Editing a minibinder against a Shewanella DUF1285 protein

The target is a DUF1285 domain-containing protein from Shewanella.

Target sequence: MSKTSDNREPGRVDTALQQLRQDNGLCTEKVLFNIDNQGQWFYLNEPLPTKFARLFSSILQRIDAEYFLITPVEKLKVSVESVALIIVDYRALENGSFELVTDLDTRFNIESVSGFITEEDGVFIDLPNGLGAKLGRACYYRFVEEYLLE

Starting binder: DEEELEELAEEAMQSVKELIEEYGNDEDFKELLEDGKEWVEKRRGKKDGPFDRLFRIMKYFVEIYRRVKEKQ

Predicted structure:
């Protein structure tokens, strides 16, 4: 994977920086943030407190299938294993729209049930800024029973 | 570019306002931001290293918080 020398390297951070400058095609760029398949945030493999994850999610954007934290002063890549947001609750409204609640306790609205995209491996939603979301397990089974069964 | 930067700042301000409301106490939220900045600063290290870049993001959020409070 790496273009570094054949010996073991004592400094993993220095190795990643060298790879970034030399060849991005053969080595994955060191990513500062990771969101795992359960929606948990990590910074350099250290768990990020939920309140900080919520704060950082406000500047998260998806551009061409890659995720970034974007401010006027920084653009940091985020590795996302599945989706950026996990939906832990939803509520159908009188007008046919839905209010969604994420595992970070953020809220989104979608216009109709057609915004829930059923795939073989889950129910997905496209949210603003290109963010992808997925129904969490309990929410998925509730949705299947309410909307997908006869 | 300036218009795009302003839009990002407005989105961040809205997110901070929502967090303050959900937190329920403005002073506790300010303490959270300062604790987060300190957490990153202890790890900061080299200029342009991973934690230095994260520290700049935390400073941005502190600035956004100030702007939110100035408009209230």
């Amino acid at each position: 994977m790496s273009k570094t020398s054949d010996n073991r390297e004592p400094g993993r951070v220095d190795t990643a920086l060298q790879q970034l400058r030399q060849d991005n095609g053969l080595c994955t760029e060191k990513v500062l943030f990771n969101i795992d398949n359960q929606g948990q945030w990590f910074y350099l493999n250290e768990p990020l407190p939920t309140k900080f994850a919520r704060l950082f999610s406000s500047i998260l954007q998806r551009i061409d299938a890659e995720y970034f934290l974007i401010t006027p002063v920084e653009k940091l890549k985020v590795s996302v294993e599945s989706v950026a947001l996990i939906i832990v609750d939803y509520r159908a409204l009188e007008n046919g729209s839905f209010e969604l609640v994420t595992d970070l306790d953020t809220r989104f609205n979608i216009e109709s049930v057609s915004g829930f995209i059923t795939e073989e491996d889950g129910v997905f939603i496209d949210l603003p800024n290109g963010l992808g979301a997925k129904l969490g397990r309990a929410c998925y089974y509730r949705f299947v029973e309410e909307y997908l069964l006869e | 570019d300036e218009e795009e930067l302003e839009e990002l700042a407005e989105e961040a301000m809205q997110s901070v306002k929502e967090l303050i409301e959900e937190y329920g106490n403005d002073e506790d939220f300010k303490e959270l931001l300062e604790d987060g900045k300190e957490w990153v600063e202890k790890r900061r290290g080299k200029k342009d290293g991973p934690f230095d870049r994260l520290f700049r993001i935390m400073k941005y959020f502190v600035e956004i918080y100030r702007r939110v409070k100035e408009k209230q």

Every structure and outcome here is computed, and none has been checked by experiment.

What is the likely effect of L5Y on the starting binder, our current lead? Binder L5, in helix 1, rests against target P72.

Result: Likely a large loss in binding. No reliable bound arrangement emerges, so new contacts cannot be read. Tyrosine may be too bulky beside the proline ring. The lead is unchanged.

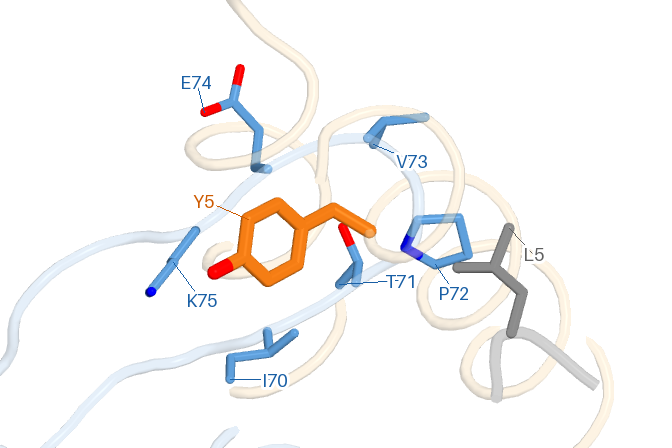
L5Y overlaid near target I70, T71 and P72, with the old side chain gray, the new one orange and target residues blue. Dashes in these pictures mark polar contacts in a single prediction; a bond that most other predictions lack is treated as absent in the text.

Is F51L an upgrade? Binder F51, in helix 3, lies against target Y43 and L44.

Result: No, a steep predicted downgrade, and the edit is dropped. The binder's placement becomes uncertain. Leucine is still hydrophobic, but perhaps cannot replace a broad ring against the target's tyrosine.

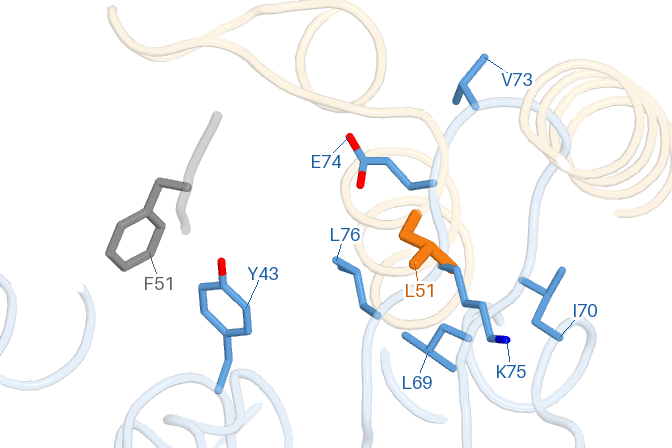
Overlay of F51L, with target Y43, L69 and L76.

Should P50F go into an affinity-maturation round? Binder P50, early in helix 3, touches target L32 and L44 and makes a backbone hydrogen bond to target Y43.

Result: No; it seems to undermine predicted binding, and no dependable complex is found. Proline is compact and restrains the backbone, which may suit this close approach to the target.

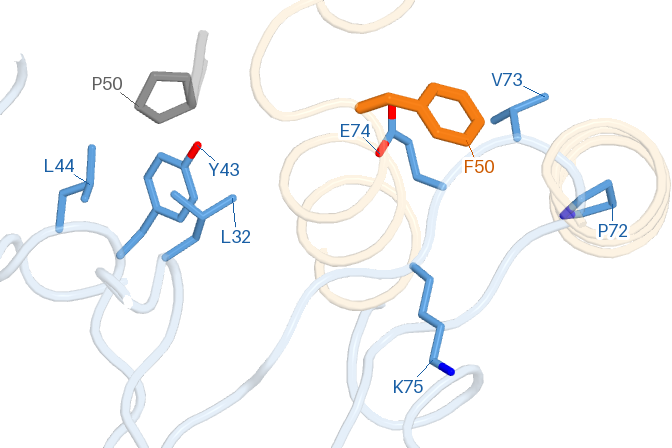
Overlay of P50F, with target L32, Y43 and L44.

What would you expect from L32Y? The binder's L32, in helix 2, meets K51 and F52 on a target helix.

Result: Expect much weaker binding, so leucine stays. The model cannot place the variant with confidence. A larger ring with a polar tip may fit poorly between the two helices.

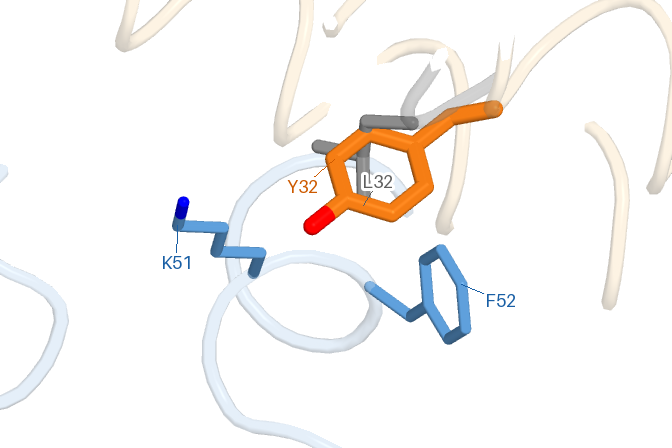
Overlay of L32Y, with target K51 and F52.

Does R53L help or hurt? Binder R53, in helix 3, lies along target E74 and L76, forms a salt bridge with E74 and hydrogen-bonds to the backbone of target K75.

Result: It hurts predicted binding badly and is discarded. The bound position is unresolved. Leucine offers a nonpolar surface but neither charge nor a side-chain hydrogen-bond donor, which probably matters beside a glutamate.

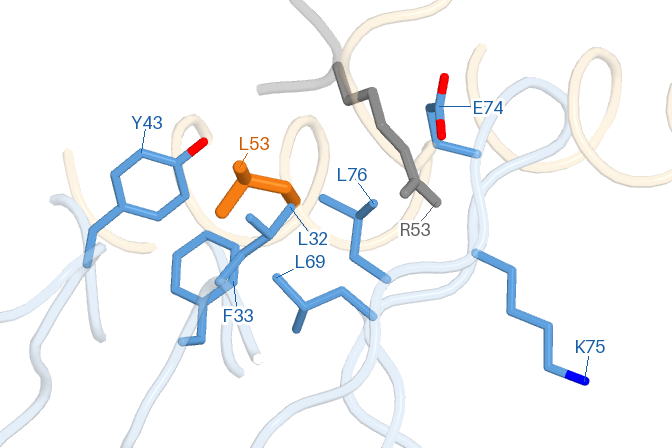
Overlay of R53L, with target E74, K75 and L76.

Could you tell me whether F61Y makes a weaker or a stronger binder? Binder F61, in helix 3, sits against target L55, F56 and I59.

Result: A weaker one, by prediction, so phenylalanine stays. No trustworthy fit appears. Tyrosine adds only a hydroxyl, but this hydrophobic patch may offer it neither room nor a partner.

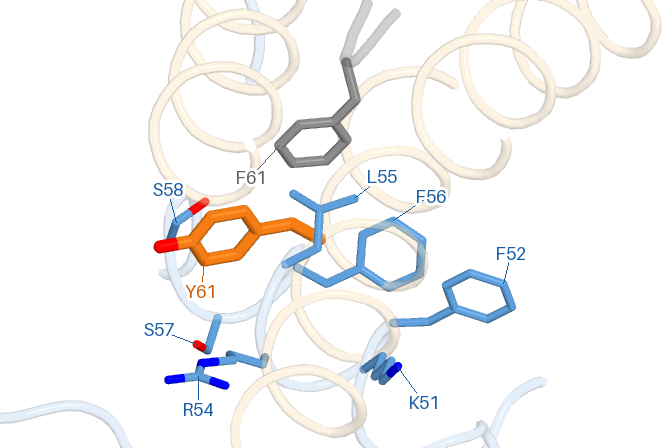
Overlay of F61Y, with target L55, F56 and S58.

What is the likely effect of S15A/Y60L? Binder S15, in helix 1, just grazes target S58, while binder Y60, in helix 3, covers target T71 and P72.

Result: Likely a large loss in binding, and neither edit is kept. The complex is too uncertain to inspect. Aromatic rings often stack well on proline, so losing the tyrosine is a plausible cause, but this step cannot separate the edits.

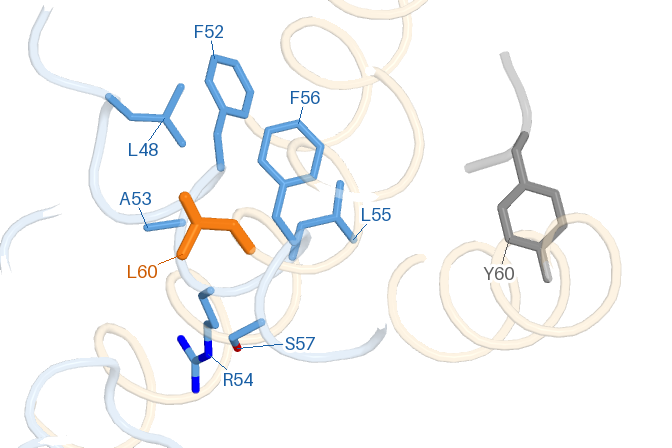
Overlay of Y60L, with target F52, L55 and F56.

Is R53A an upgrade? This returns to the binder arginine that pairs with target E74 and reaches K75 and L76.

Result: No, a severe predicted downgrade, with no settled placement. Arginine stays. Both leucine and the much smaller alanine fare badly, which suggests that the site needs arginine's reach and polar end.

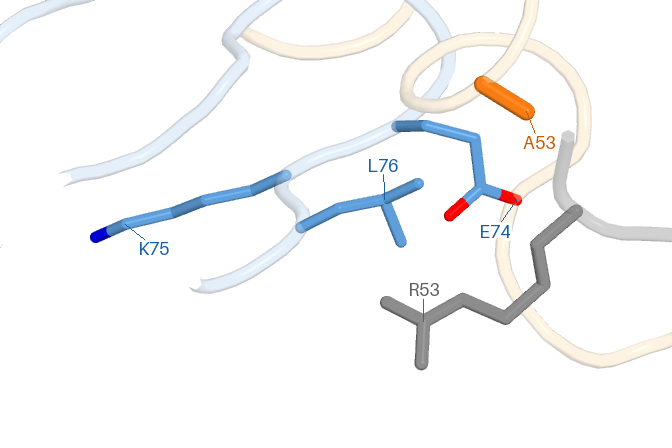
Overlay of R53A, with target E74, K75 and L76.

Should P50E/L54I go into an affinity-maturation round? Binder P50 meets target L32, Y43 and L44, and binder L54, a turn further along helix 3, nestles against target F33, Y43 and F56.

Result: No; the pair seems to weaken modelled binding, and its contacts cannot be read reliably. Glutamate brings charge toward leucines, while isoleucine branches nearer the backbone and may fit the aromatic cluster less well. Either could be responsible.

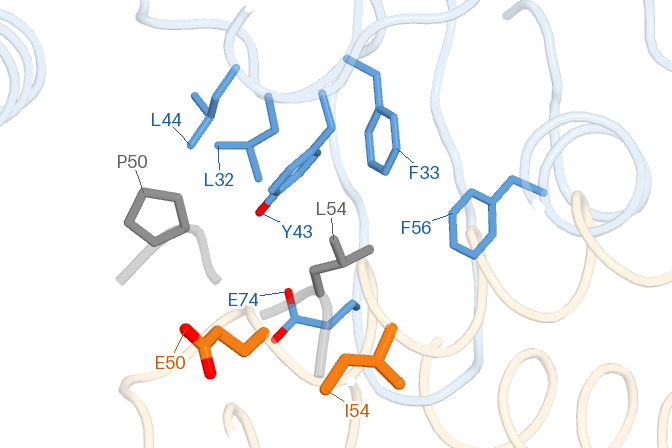
Overlay of P50E/L54I, with target L32, F33, Y43, L44 and F56.

What would you expect from L33Q? Binder L33, in helix 2, leans on target L55.

Result: Expect far weaker binding, so the current lead stands. No convincing complex forms in the model. A polar amide is probably a poor cover for the target's leucine, and it might also loosen the binder's own core.

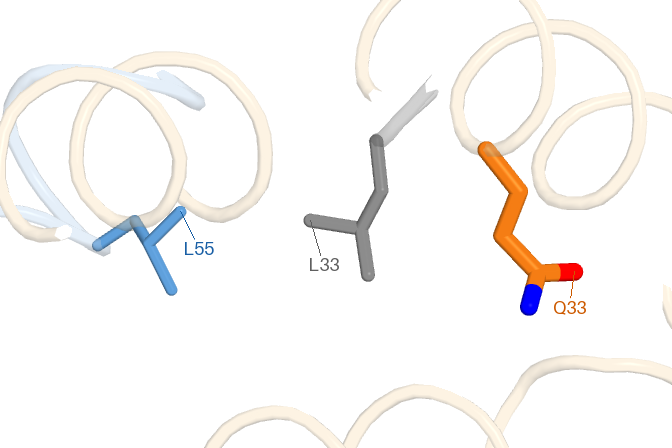
Overlay of L33Q, with target L55.

Does F61R help or hurt? We are back at the binder ring that contacts target L55, F56 and I59.

Result: It hurts predicted binding greatly and is set aside. The binder finds no clear seat. Burying a charge against these nonpolar side chains would be costly, in keeping with the response to tyrosine's hydroxyl.

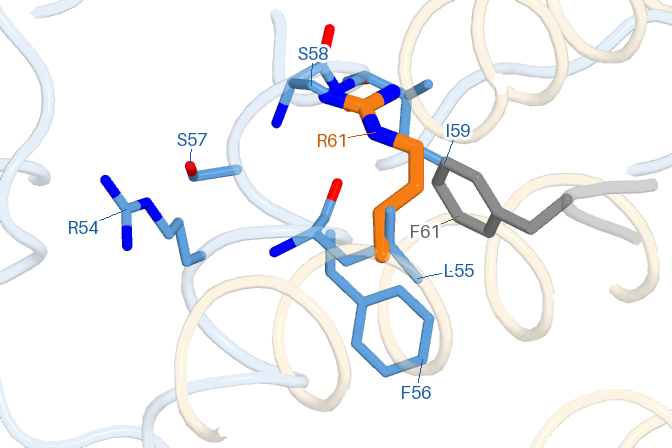
Overlay of F61R, with target L55, F56 and I59.

And would F61W make a weaker or a stronger binder? It puts a larger aromatic in place of the phenylalanine facing target L55, F56 and I59.

Result: A much weaker one, as computed, again with an uncertain placement. Phenylalanine stays. All three replacements are longer or bulkier and add a polar group, so the site seems to want a snug, wholly nonpolar ring.

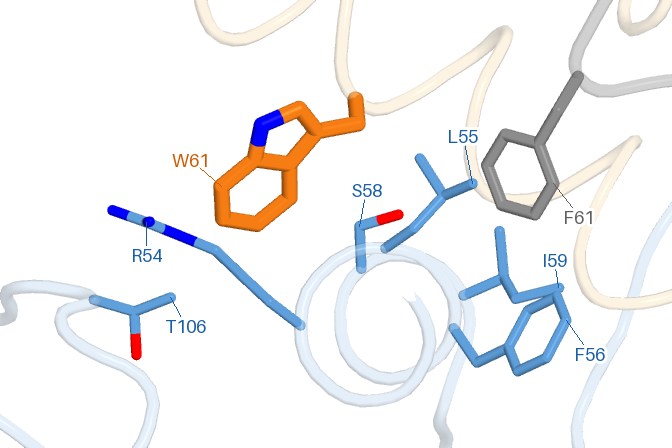
Overlay of F61W, with target L55, F56 and I59.

What is the likely effect of K46A? Binder K46 sits in a loop and has no lasting contact with the target.

Result: Likely a large loss in binding, so lysine is retained. The variant cannot be positioned reliably, and the contacts do not explain why. An effect on loop shape or overall charge is only a guess.

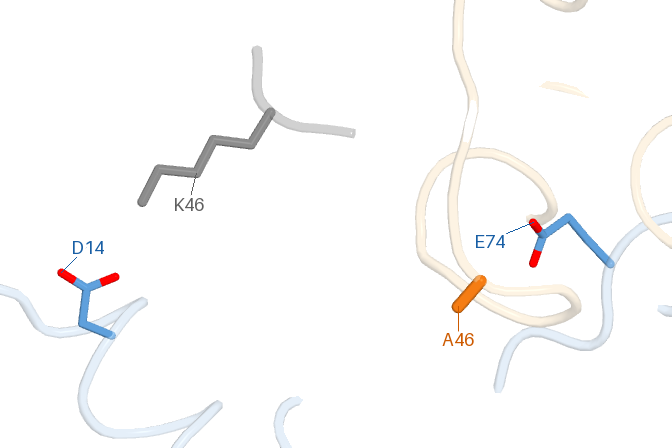
Overlay of K46A, with target D14 and E74.

Is Y23F/R67Q an upgrade? Binder Y23, in helix 1, only brushes target K51, and binder R67, in helix 3, makes no consistent target contact.

Result: Yes, a predicted upgrade, and this becomes the current lead. Binder F23 now rests on target R54, while Q67 still makes no regular contact. Elsewhere, binder L19 gains target S58 and binder L32 gains target L55. Removing the hydroxyl may let the binder settle closer against the target helix, though neither edit is tested alone.

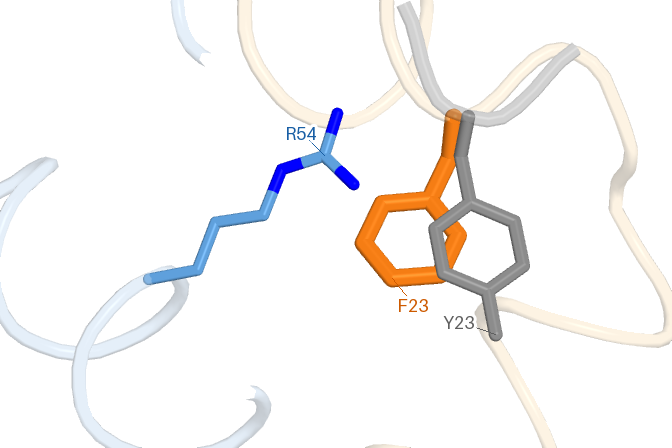
Overlay of Y23F, with target R54.

Should F23N/P50E go into an affinity-maturation round? In the current lead, binder F23 lies on target R54, and binder P50 touches target L32.

Result: No; it seems to undermine predicted binding severely, leaving no credible arrangement. Asparagine gives up the ring against the arginine, and glutamate brings charge toward a leucine. Every variant lacking P50 has fared worse, but P50E never appears alone, so the blame cannot be divided.

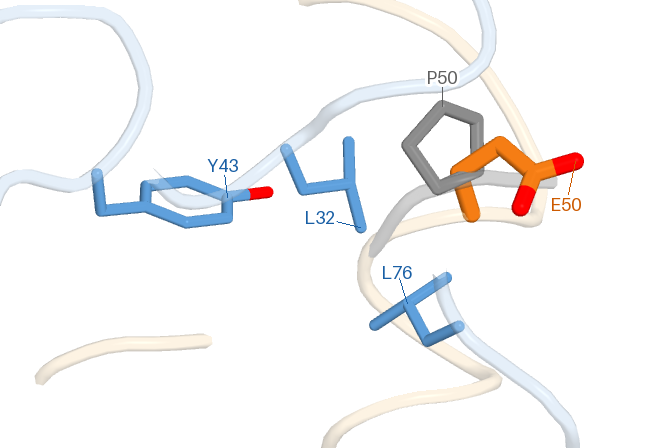
Overlay of P50E, with target L32, Y43 and L76.

What would you expect from F61Y in the current lead, which carries Y23F/R67Q? Binder F61 still contacts target L55, F56 and I59.

Result: Expect much weaker binding, and the edit is again left out. The placement is doubtful. A loss in both backgrounds supports the inference that this patch has no place for a hydroxyl.

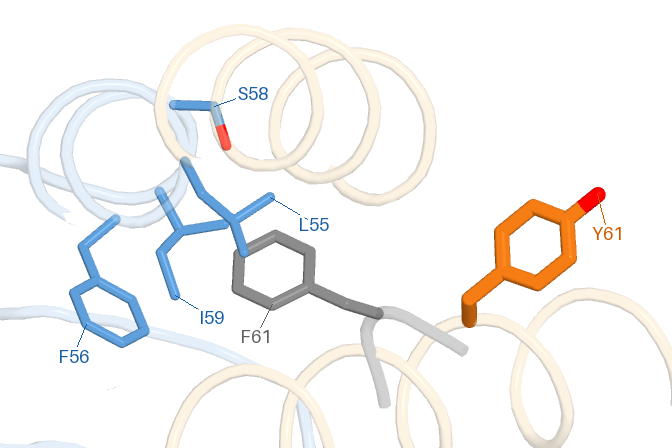
Overlay of F61Y, with target L55, F56, S58 and I59.

Does D26Y help or hurt? Binder D26, in helix 2, has no persistent contact with the target.

Result: It helps predicted binding and joins the current lead. Y26 makes no persistent contact either, so the interface does not explain the gain. Removing a negative charge from an acidic binder might act indirectly.

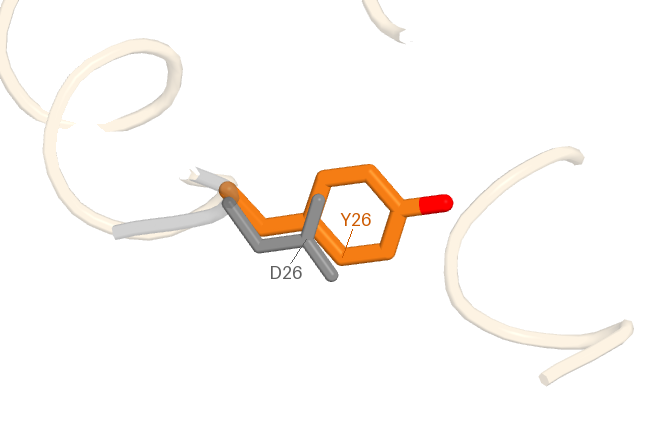
Close-up of D26Y, with no target residue near enough to be drawn.

Could you tell me whether A12S makes a weaker or a stronger binder? In the current lead, binder A12, in helix 1, sits against target I59.

Result: A stronger one, by prediction, and the edit is kept. Binder S12 holds the I59 contact and adds hydrogen bonds to target Q61 and the backbone of target I70. Serine is probably small enough to fit, and its hydroxyl has polar partners within reach.

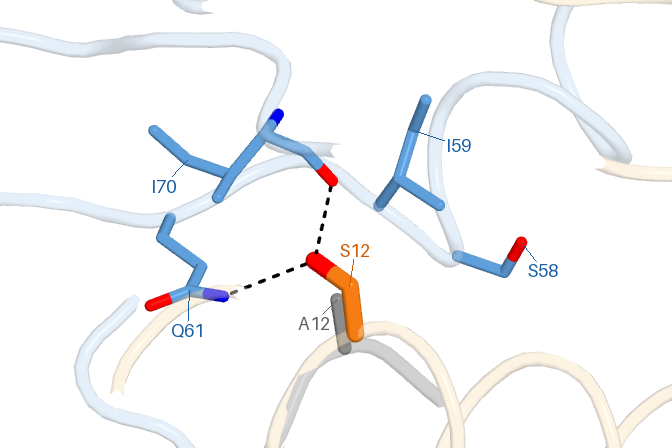
Close-up of A12S, with target S58, I59, Q61 and I70.

The best design overall carries A12S/Y23F/D26Y/R67Q. It is predicted to bind far better than the start, with a confidently modelled interface.

Final binder: DEEELEELAEESMQSVKELIEEFGNYEDFKELLEDGKEWVEKRRGKKDGPFDRLFRIMKYFVEIYRQVKEKQ

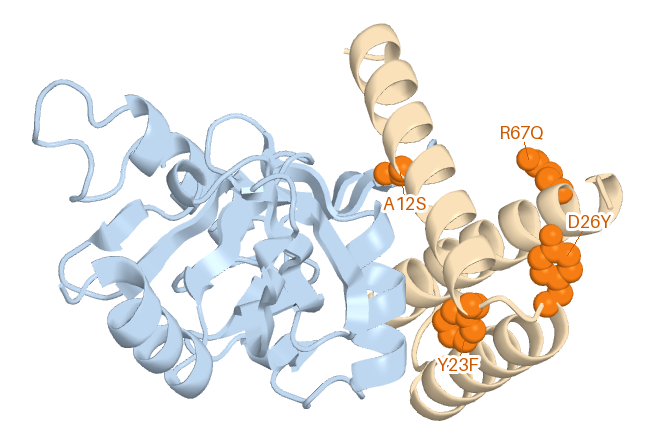
The final complex, with the target pale blue, the binder pale orange and the side chains that differ from the start as orange spheres.

So what does this target want? The predictions favor closely fitted nonpolar side chains over its hydrophobic surface. That means phenylalanine at binder 61 against target L55, F56 and I59, phenylalanine at binder 51 against target Y43 and L44, compact proline at binder 50, and leucines at binder 32 and 33 against the target helix bearing F52 and L55. Binder L54 and Y60 also look worth keeping, though each is changed only alongside another edit. Binder I57 and M58 cover target F56 but go untested.

Polar groups are favored where they have partners: arginine at binder 53 for target E74, and serine at binder 12 for target Q61 and the I70 backbone. The modelled gains also support Y26 and, as a pair, F23 and Q67, with F23 resting on target R54.

The predictions argue against added bulk at binder 5, 32, 50 and 61, polar side chains at 33 and 61, and giving up the ring at 51 or the arginine at 53. They also caution against treating a residue without target contacts as free to change, since edits at binder 46 and 26 both shift the computed outcome.